Interviewer: Our subject is a surface of helices, strands and loops on a CpXC domain-containing protein from Bacteroidota, and the 85-residue minibinder that covers it.

The target, possibly one domain of the protein: MSKRLEAKITCPSCGNQFDFTLYRTIWGEYPENRELVMSNKINVATCPRCNKQTKLPFPFMYTNAERQFAVWWEPEFDAQIGKDSEGYVQMMGPGNYLAAAPRIKDWNEFKQTIIKFESGELKAKPAVISQDE

The starting binder: VNVFVRVEGGKLYLEIYDEESGLYYEVPLNLDGSNVDEFVKVLASKIKKFKNPDEVFLKSMLKMKKVLKKRIYRRVLMKLLRIFV

Modelled complex:
């Protein structure tokens, strides 16, 4: 299940504060999730007072467990990404695809990076779990 | 949040205690892996009740990593990653 977070949003047009549930991770092996990203609809909040739509600058990770790749969209620096990656190394070992996810600032570059992983132009690091059974 | 592991009678008992809320859970895992699916289901539902579920998830995995055979640990981890990541 894609990971969701609750946030309070202040509308930049009218100042109204409202609750919004944003994606922190999204599972790209599901076509509807991929389409949400590729159509630029992910984490777009509509103000209930004035109907202005705002693309939220909150970082999230696009993952594909079937293809073993992940990509961060990081429009603004987010120190929590490093902490999350440390946890992935501790649980799965160094070189796992979640910790190795590139951190991309530009939205179009982020989408192109996903496409490059899907085509095989970029190679993801697999999860590193020692196998001796 | 405090996470402990003990092994008794062919089972791992994952114990989770939160001093602030008073929540306490004990979830048994058969060391042969015969109940991994039920263990994951129960553990995930309990972890989600905590204020900081990602922290509890990480602590739980690290405690189990020290005790479980690699194959069983990997099965538990891969299933829980689909829930928390």
């Amino acid at each position: 299940m894609s990971k969701r977070l609750e946030a309070k949003i202040t509308c930049p047009s009218c100042g109204n504060q409202f609750d919004f549930t944003l994606y922190r991770t999204i599972w790209g092996e599901y076509p509807e999730n991929r389409e949400l990203v590729m159509s630029n609809k992910i984490n777009v909040a509509t103000c209930p007072r004035c109907n202005k739509q705002t693309k939220l600058p909150f970082p999230f990770m696009y993952t594909n467990a079937e293809r073993q790749f992940a990509v961060w969209w990081e429009p603004e620096f987010d120190a929590q990404i490093g902490k999350d990656s440390e946890g992935y190394v501790q649980m799965m070992g160094p070189g796992n695809y979640l910790a190795a996810a590139p951190r991309i600032k530009d939205w179009n570059e982020f989408k192109q990076t996903i496409i490059k992983f899907e085509s095989g132009e970029l190679k993801a690091k697999p999860a590193v779990i020692s196998q001796d059974e | 949040v405090n996470v402990f592991v003990r092994v008794e009678g062919g089972k791992l008992y994952l114990e989770i205690y939160d001093e602030e809320s008073g929540l306490y859970y004990e979830v048994p895992l058969n060391l042969d892996g015969s109940n991994v699916d039920e263990f994951v289901k129960v553990l995930a539902s309990k972890i989600k009740k905590f204020k900081n579920p990602d922290e509890v998830f990480l602590k739980s995995m690290l405690k189990m990593k020290k005790v479980l055979k690699k194959r069983i640990y990997r099965r538990v981890l891969m299933k829980l990653l689909r829930i928390f990541v």

How do they meet?

Designer: The binder's second and third helices lie against the target's helical G87, Q90, M91 and M92, while its C-terminal end reaches the target's strand residues T25 and W27. Every structure and binding outcome here is computed, not measured.

Interviewer: In the binder's second helix, K65 hydrogen-bonds to the backbone of target Q90. Does K65L gain or lose affinity?

Designer: It loses a great deal of predicted affinity, and no reliable binding pose emerges. Leucine's side chain cannot donate that hydrogen bond, which may anchor the helix.

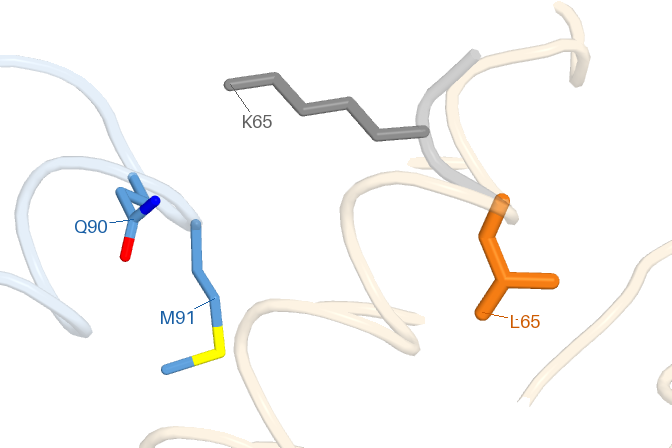
K65L overlaid on the earlier pose near Q90 and M91, with the old side chain gray, the new one orange and target residues blue. In every panel, a dashed line is a polar contact in that particular model; the discussion ignores those that don't recur across predictions.

Interviewer: On the same helix, L58 rests against target G87 and M91. Is the interaction likely to be reinforced by L58R?

Designer: No, likely undermined. Arginine keeps G87 but loses M91, and binder R74 leaves target I129. A charged group probably makes a poor neighbor for methionine.

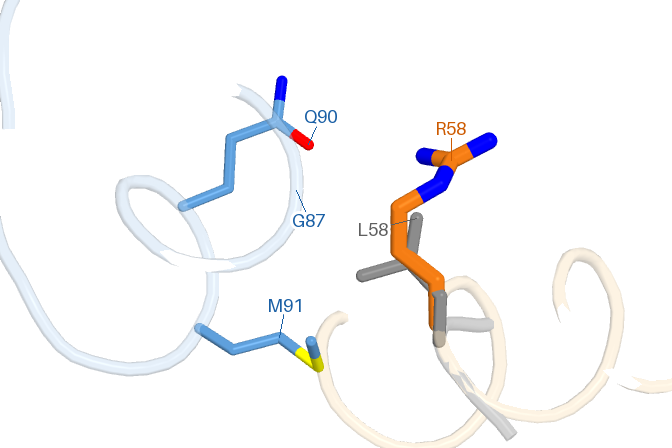
L58R beside target G87, Q90 and M91.

Interviewer: L77, in the third helix, touches target M91 and M92. Does L77W render the binder less effective?

Designer: No, more effective, by prediction. Tryptophan keeps both methionines and adds target Y88 and L98. Binder Y73 gains contact with M92, although L81 loses it and R74 leaves I129. The broad ring seems to fill this hydrophobic patch better. This candidate becomes the working design.

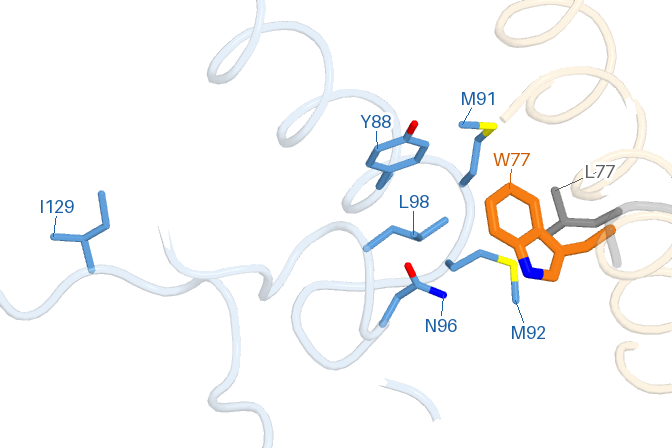
L77W among target Y88, M91, M92, N96, L98 and I129.

Interviewer: N2, in the binder's first strand, has no lasting target contact. Does N2R gain or lose affinity?

Designer: Neither; predicted affinity is essentially unchanged. Arginine finds no steady partner either, so N2 stays.

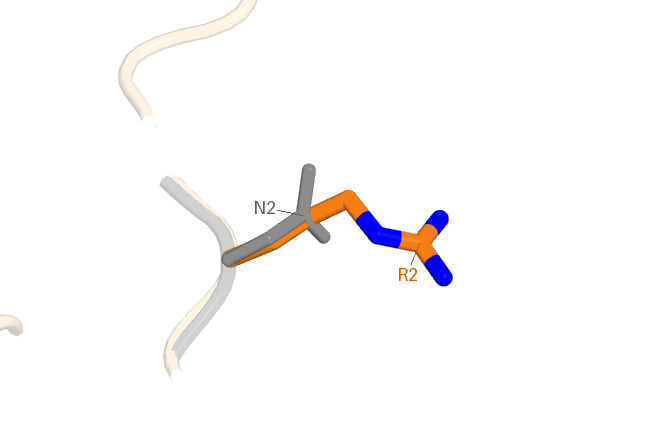
N2R, with no target residue close enough to draw.

Interviewer: F84, late in the third helix, only grazes target K3. Is F84Y likely to reinforce the interaction?

Designer: No, it likely undermines it. Tyrosine also grazes K3, and binder L81 gains contact with target L98, so the contacts don't explain the loss.

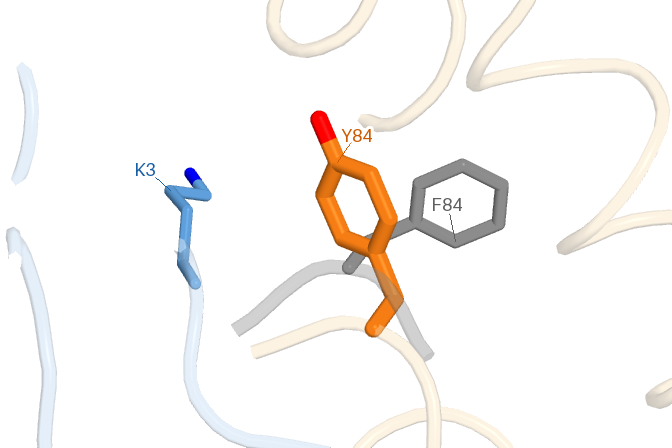
F84Y near target K3.

Interviewer: Nearby, binder R82 lies against target W27, forms a salt bridge with E29 and shares a backbone hydrogen bond with M1. Does R82K make the binder less effective?

Designer: No, about equally effective in the model. Lysine retains the M1 bond and W27 contact without the salt bridge, suggesting that the bridge contributes little. The working design keeps arginine.

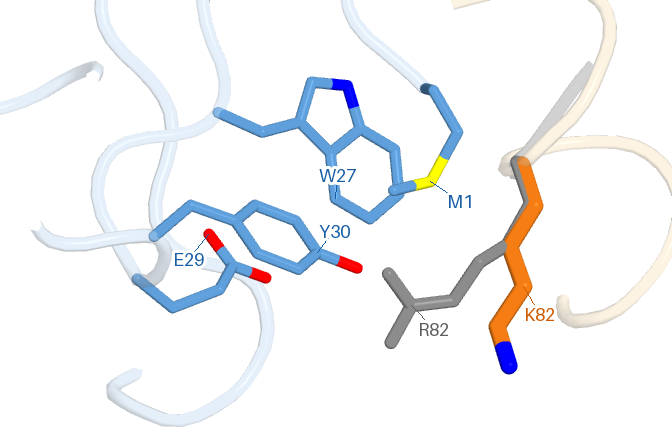
R82K with target M1, W27, E29 and Y30.

Interviewer: Y73, in the third helix, contacts target M91 and M92 and hydrogen-bonds to the M91 backbone. Does Y73L gain or lose affinity?

Designer: Predicted affinity falls sharply. Leucine has no hydroxyl for that bond and hardly reaches M91. Binder F57 and L58 also lose M91, W77 loses L98, and D54 approaches the like-charged target D84. New contacts from L58 to target Y88 and L81 to L98 don't compensate. Tyrosine apparently holds both helices in position.

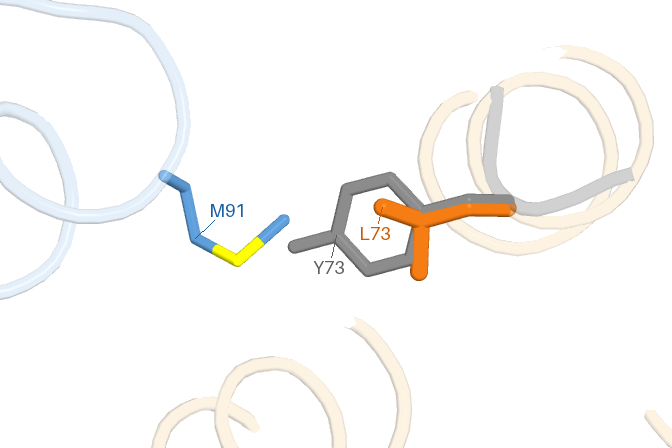
Y73L near target M91, with the old binder overlaid on the new pose.

Interviewer: L81, further along that helix, lightly brushes target W27, Y97 and L98. Is L81Y likely to strengthen the interaction?

Designer: No, it likely weakens it greatly. Tyrosine only skims target A65, Y97 and L98. Its bulk may fit poorly here, though such faint contacts leave the cause uncertain.

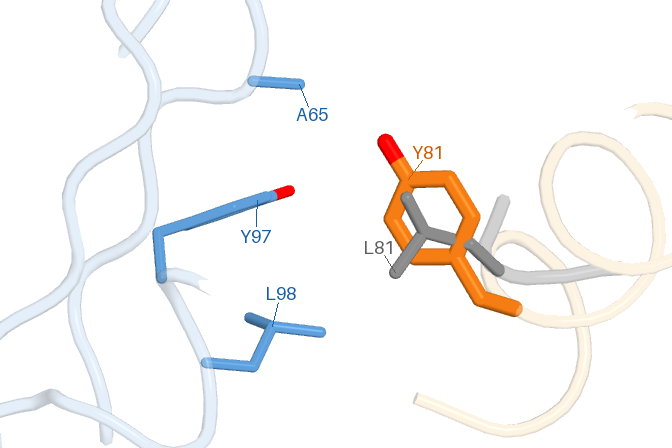
L81Y beside target A65, Y97 and L98.

Interviewer: R74, also in the third helix, now just grazes target M92. Does R74Q leave the binder less effective?

Designer: No, the prediction is about level. Glutamine makes the same faint contact, so the charge seems dispensable. The mutation isn't carried forward.

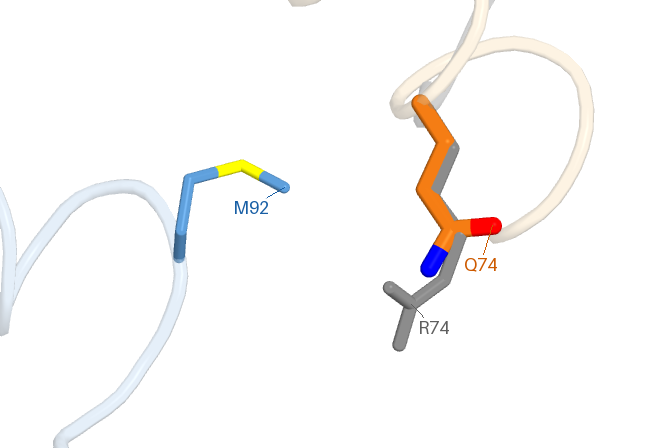
R74Q near target M92.

Interviewer: Back on the second helix, L62 presses against target Q90 and M91. Does L62A gain or lose affinity?

Designer: It suffers a large predicted loss, with no dependable pose. Alanine is presumably too short to cover those residues.

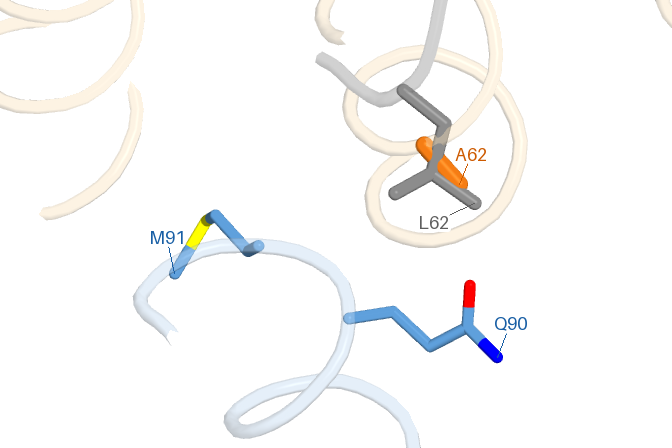
L62A beside target Q90 and M91.

Interviewer: Return to binder R82 and its target partners M1, W27 and E29. Is R82H likely to reinforce the interaction?

Designer: No, it likely leaves it as is. Like lysine, histidine keeps the backbone bond and W27 contact while dropping the salt bridge, further suggesting that E29 is an optional partner. R82 stays.

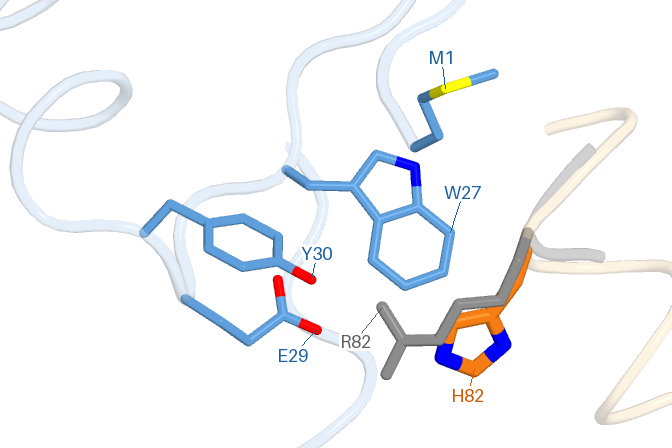
R82H with target M1, W27, E29 and Y30.

Interviewer: L23, in the binder's third strand, makes no steady target contact. Does L23K render the binder less effective?

Designer: No, it is expected to bind about as well. Lysine also stays clear of the interface, and the working design is unchanged.

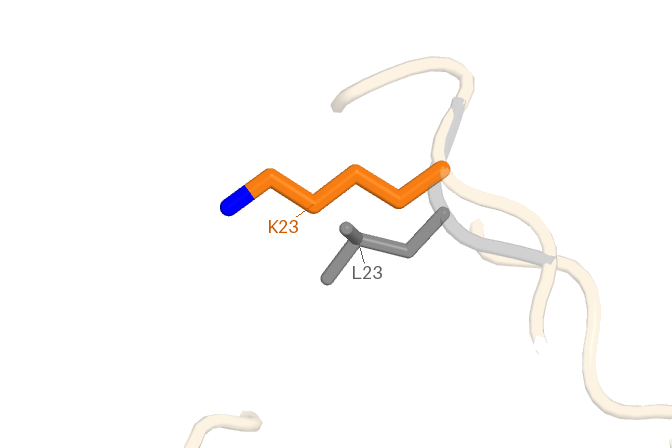
L23K, with no target residue within drawing range.

Interviewer: The binder's terminal V85 touches target Y88 and L98, and its backbone hydrogen-bonds to T25. Does V85L gain or lose affinity?

Designer: It gains predicted affinity. Leucine sits against target T25, W27, M61 and L98, giving up Y88, while its backbone bonds to K3, T25 and W27. Binder W77 trades Y88 for N96, M78 meets target A65, and L81 settles against L98. The longer side chain probably seats the terminus better against the strands. The working design now carries L77W and V85L.

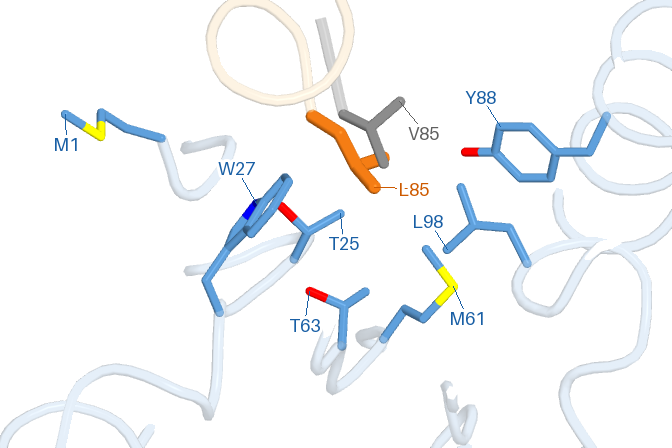
V85L among target M1, T25, W27, M61, T63, Y88 and L98.

Interviewer: The binder's own M61, in its second helix, contacts target M91. Is M61H likely to reinforce the interaction?

Designer: No, it likely undermines it severely, and no trustworthy pose results. A rigid, polar ring probably cannot mold itself around M91 as methionine does.

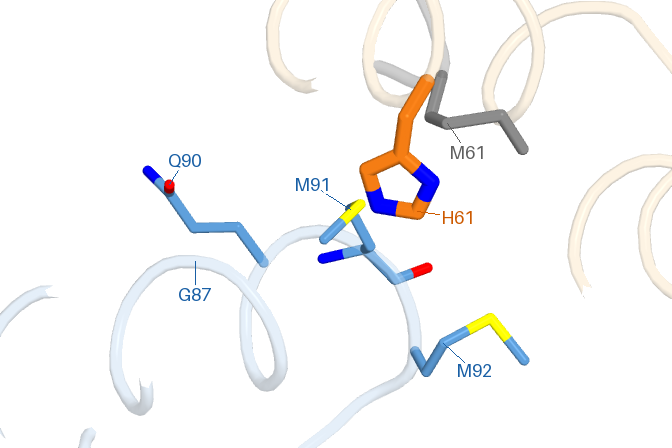
Binder M61H overlaid on the earlier pose near target G87, Q90, M91 and M92.

Interviewer: Binder F84 still barely reaches target K3. Does F84N make the binder less effective?

Designer: Yes, far less by prediction, with no convincing pose. Target contacts don't account for it. Since tyrosine also fares worse, a wholly nonpolar ring may support the binder's own structure here.

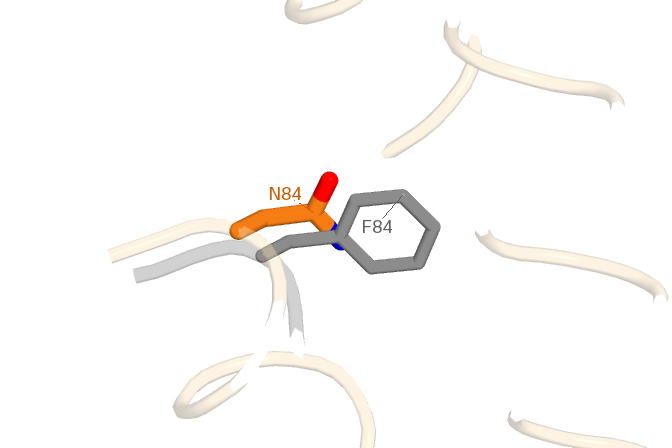
F84N, with no target residue near enough to show.

Interviewer: F57, in the second helix, lies against target M91. Does F57R gain or lose affinity?

Designer: It loses heavily in the prediction, and the pose becomes uncertain. As at position 58, a charge seems a poor replacement for nonpolar packing around M91.

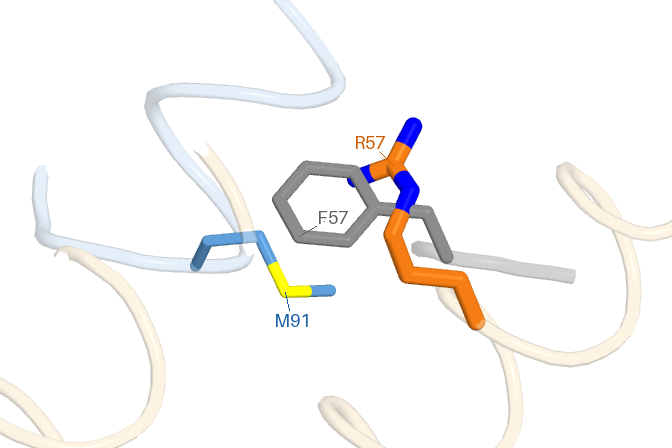
F57R beside target M91.

Interviewer: Which design comes out best overall?

Designer: The one with L77W and V85L, predicted to bind better than the start through a confidently modelled interface.

Its sequence: VNVFVRVEGGKLYLEIYDEESGLYYEVPLNLDGSNVDEFVKVLASKIKKFKNPDEVFLKSMLKMKKVLKKRIYRRVWMKLLRIFL

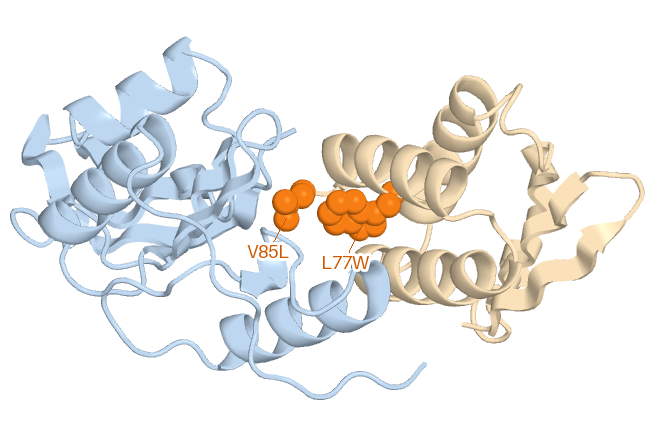
The final complex, with the target pale blue, the binder pale orange and the side chains that differ from the start as orange spheres.

Interviewer: What does this target want from a binder?

Designer: The predictions favor a hydrophobic cradle around target M91, built from binder F57, L58, M61, L62, Y73 and W77. Alongside it, they favor hydrogen bonds to the target's backbone, from K65 to Q90 and from Y73 to M91. Extra bulk helps in particular places: tryptophan at binder position 77 spans target M91, M92 and L98, and leucine at 85 reaches the strands while its backbone hydrogen-bonds there.

They also favor keeping binder L81 and F84, despite the little contact F84 makes. Binder positions 2, 23, 74 and 82 tolerate the substitutions tried. The changes to avoid are charged or polar side chains at 57, 58 and 61, a shortened one at 62, loss of the hydrogen-bond donors at 65 and 73, tyrosine at 81, and added polarity at 84.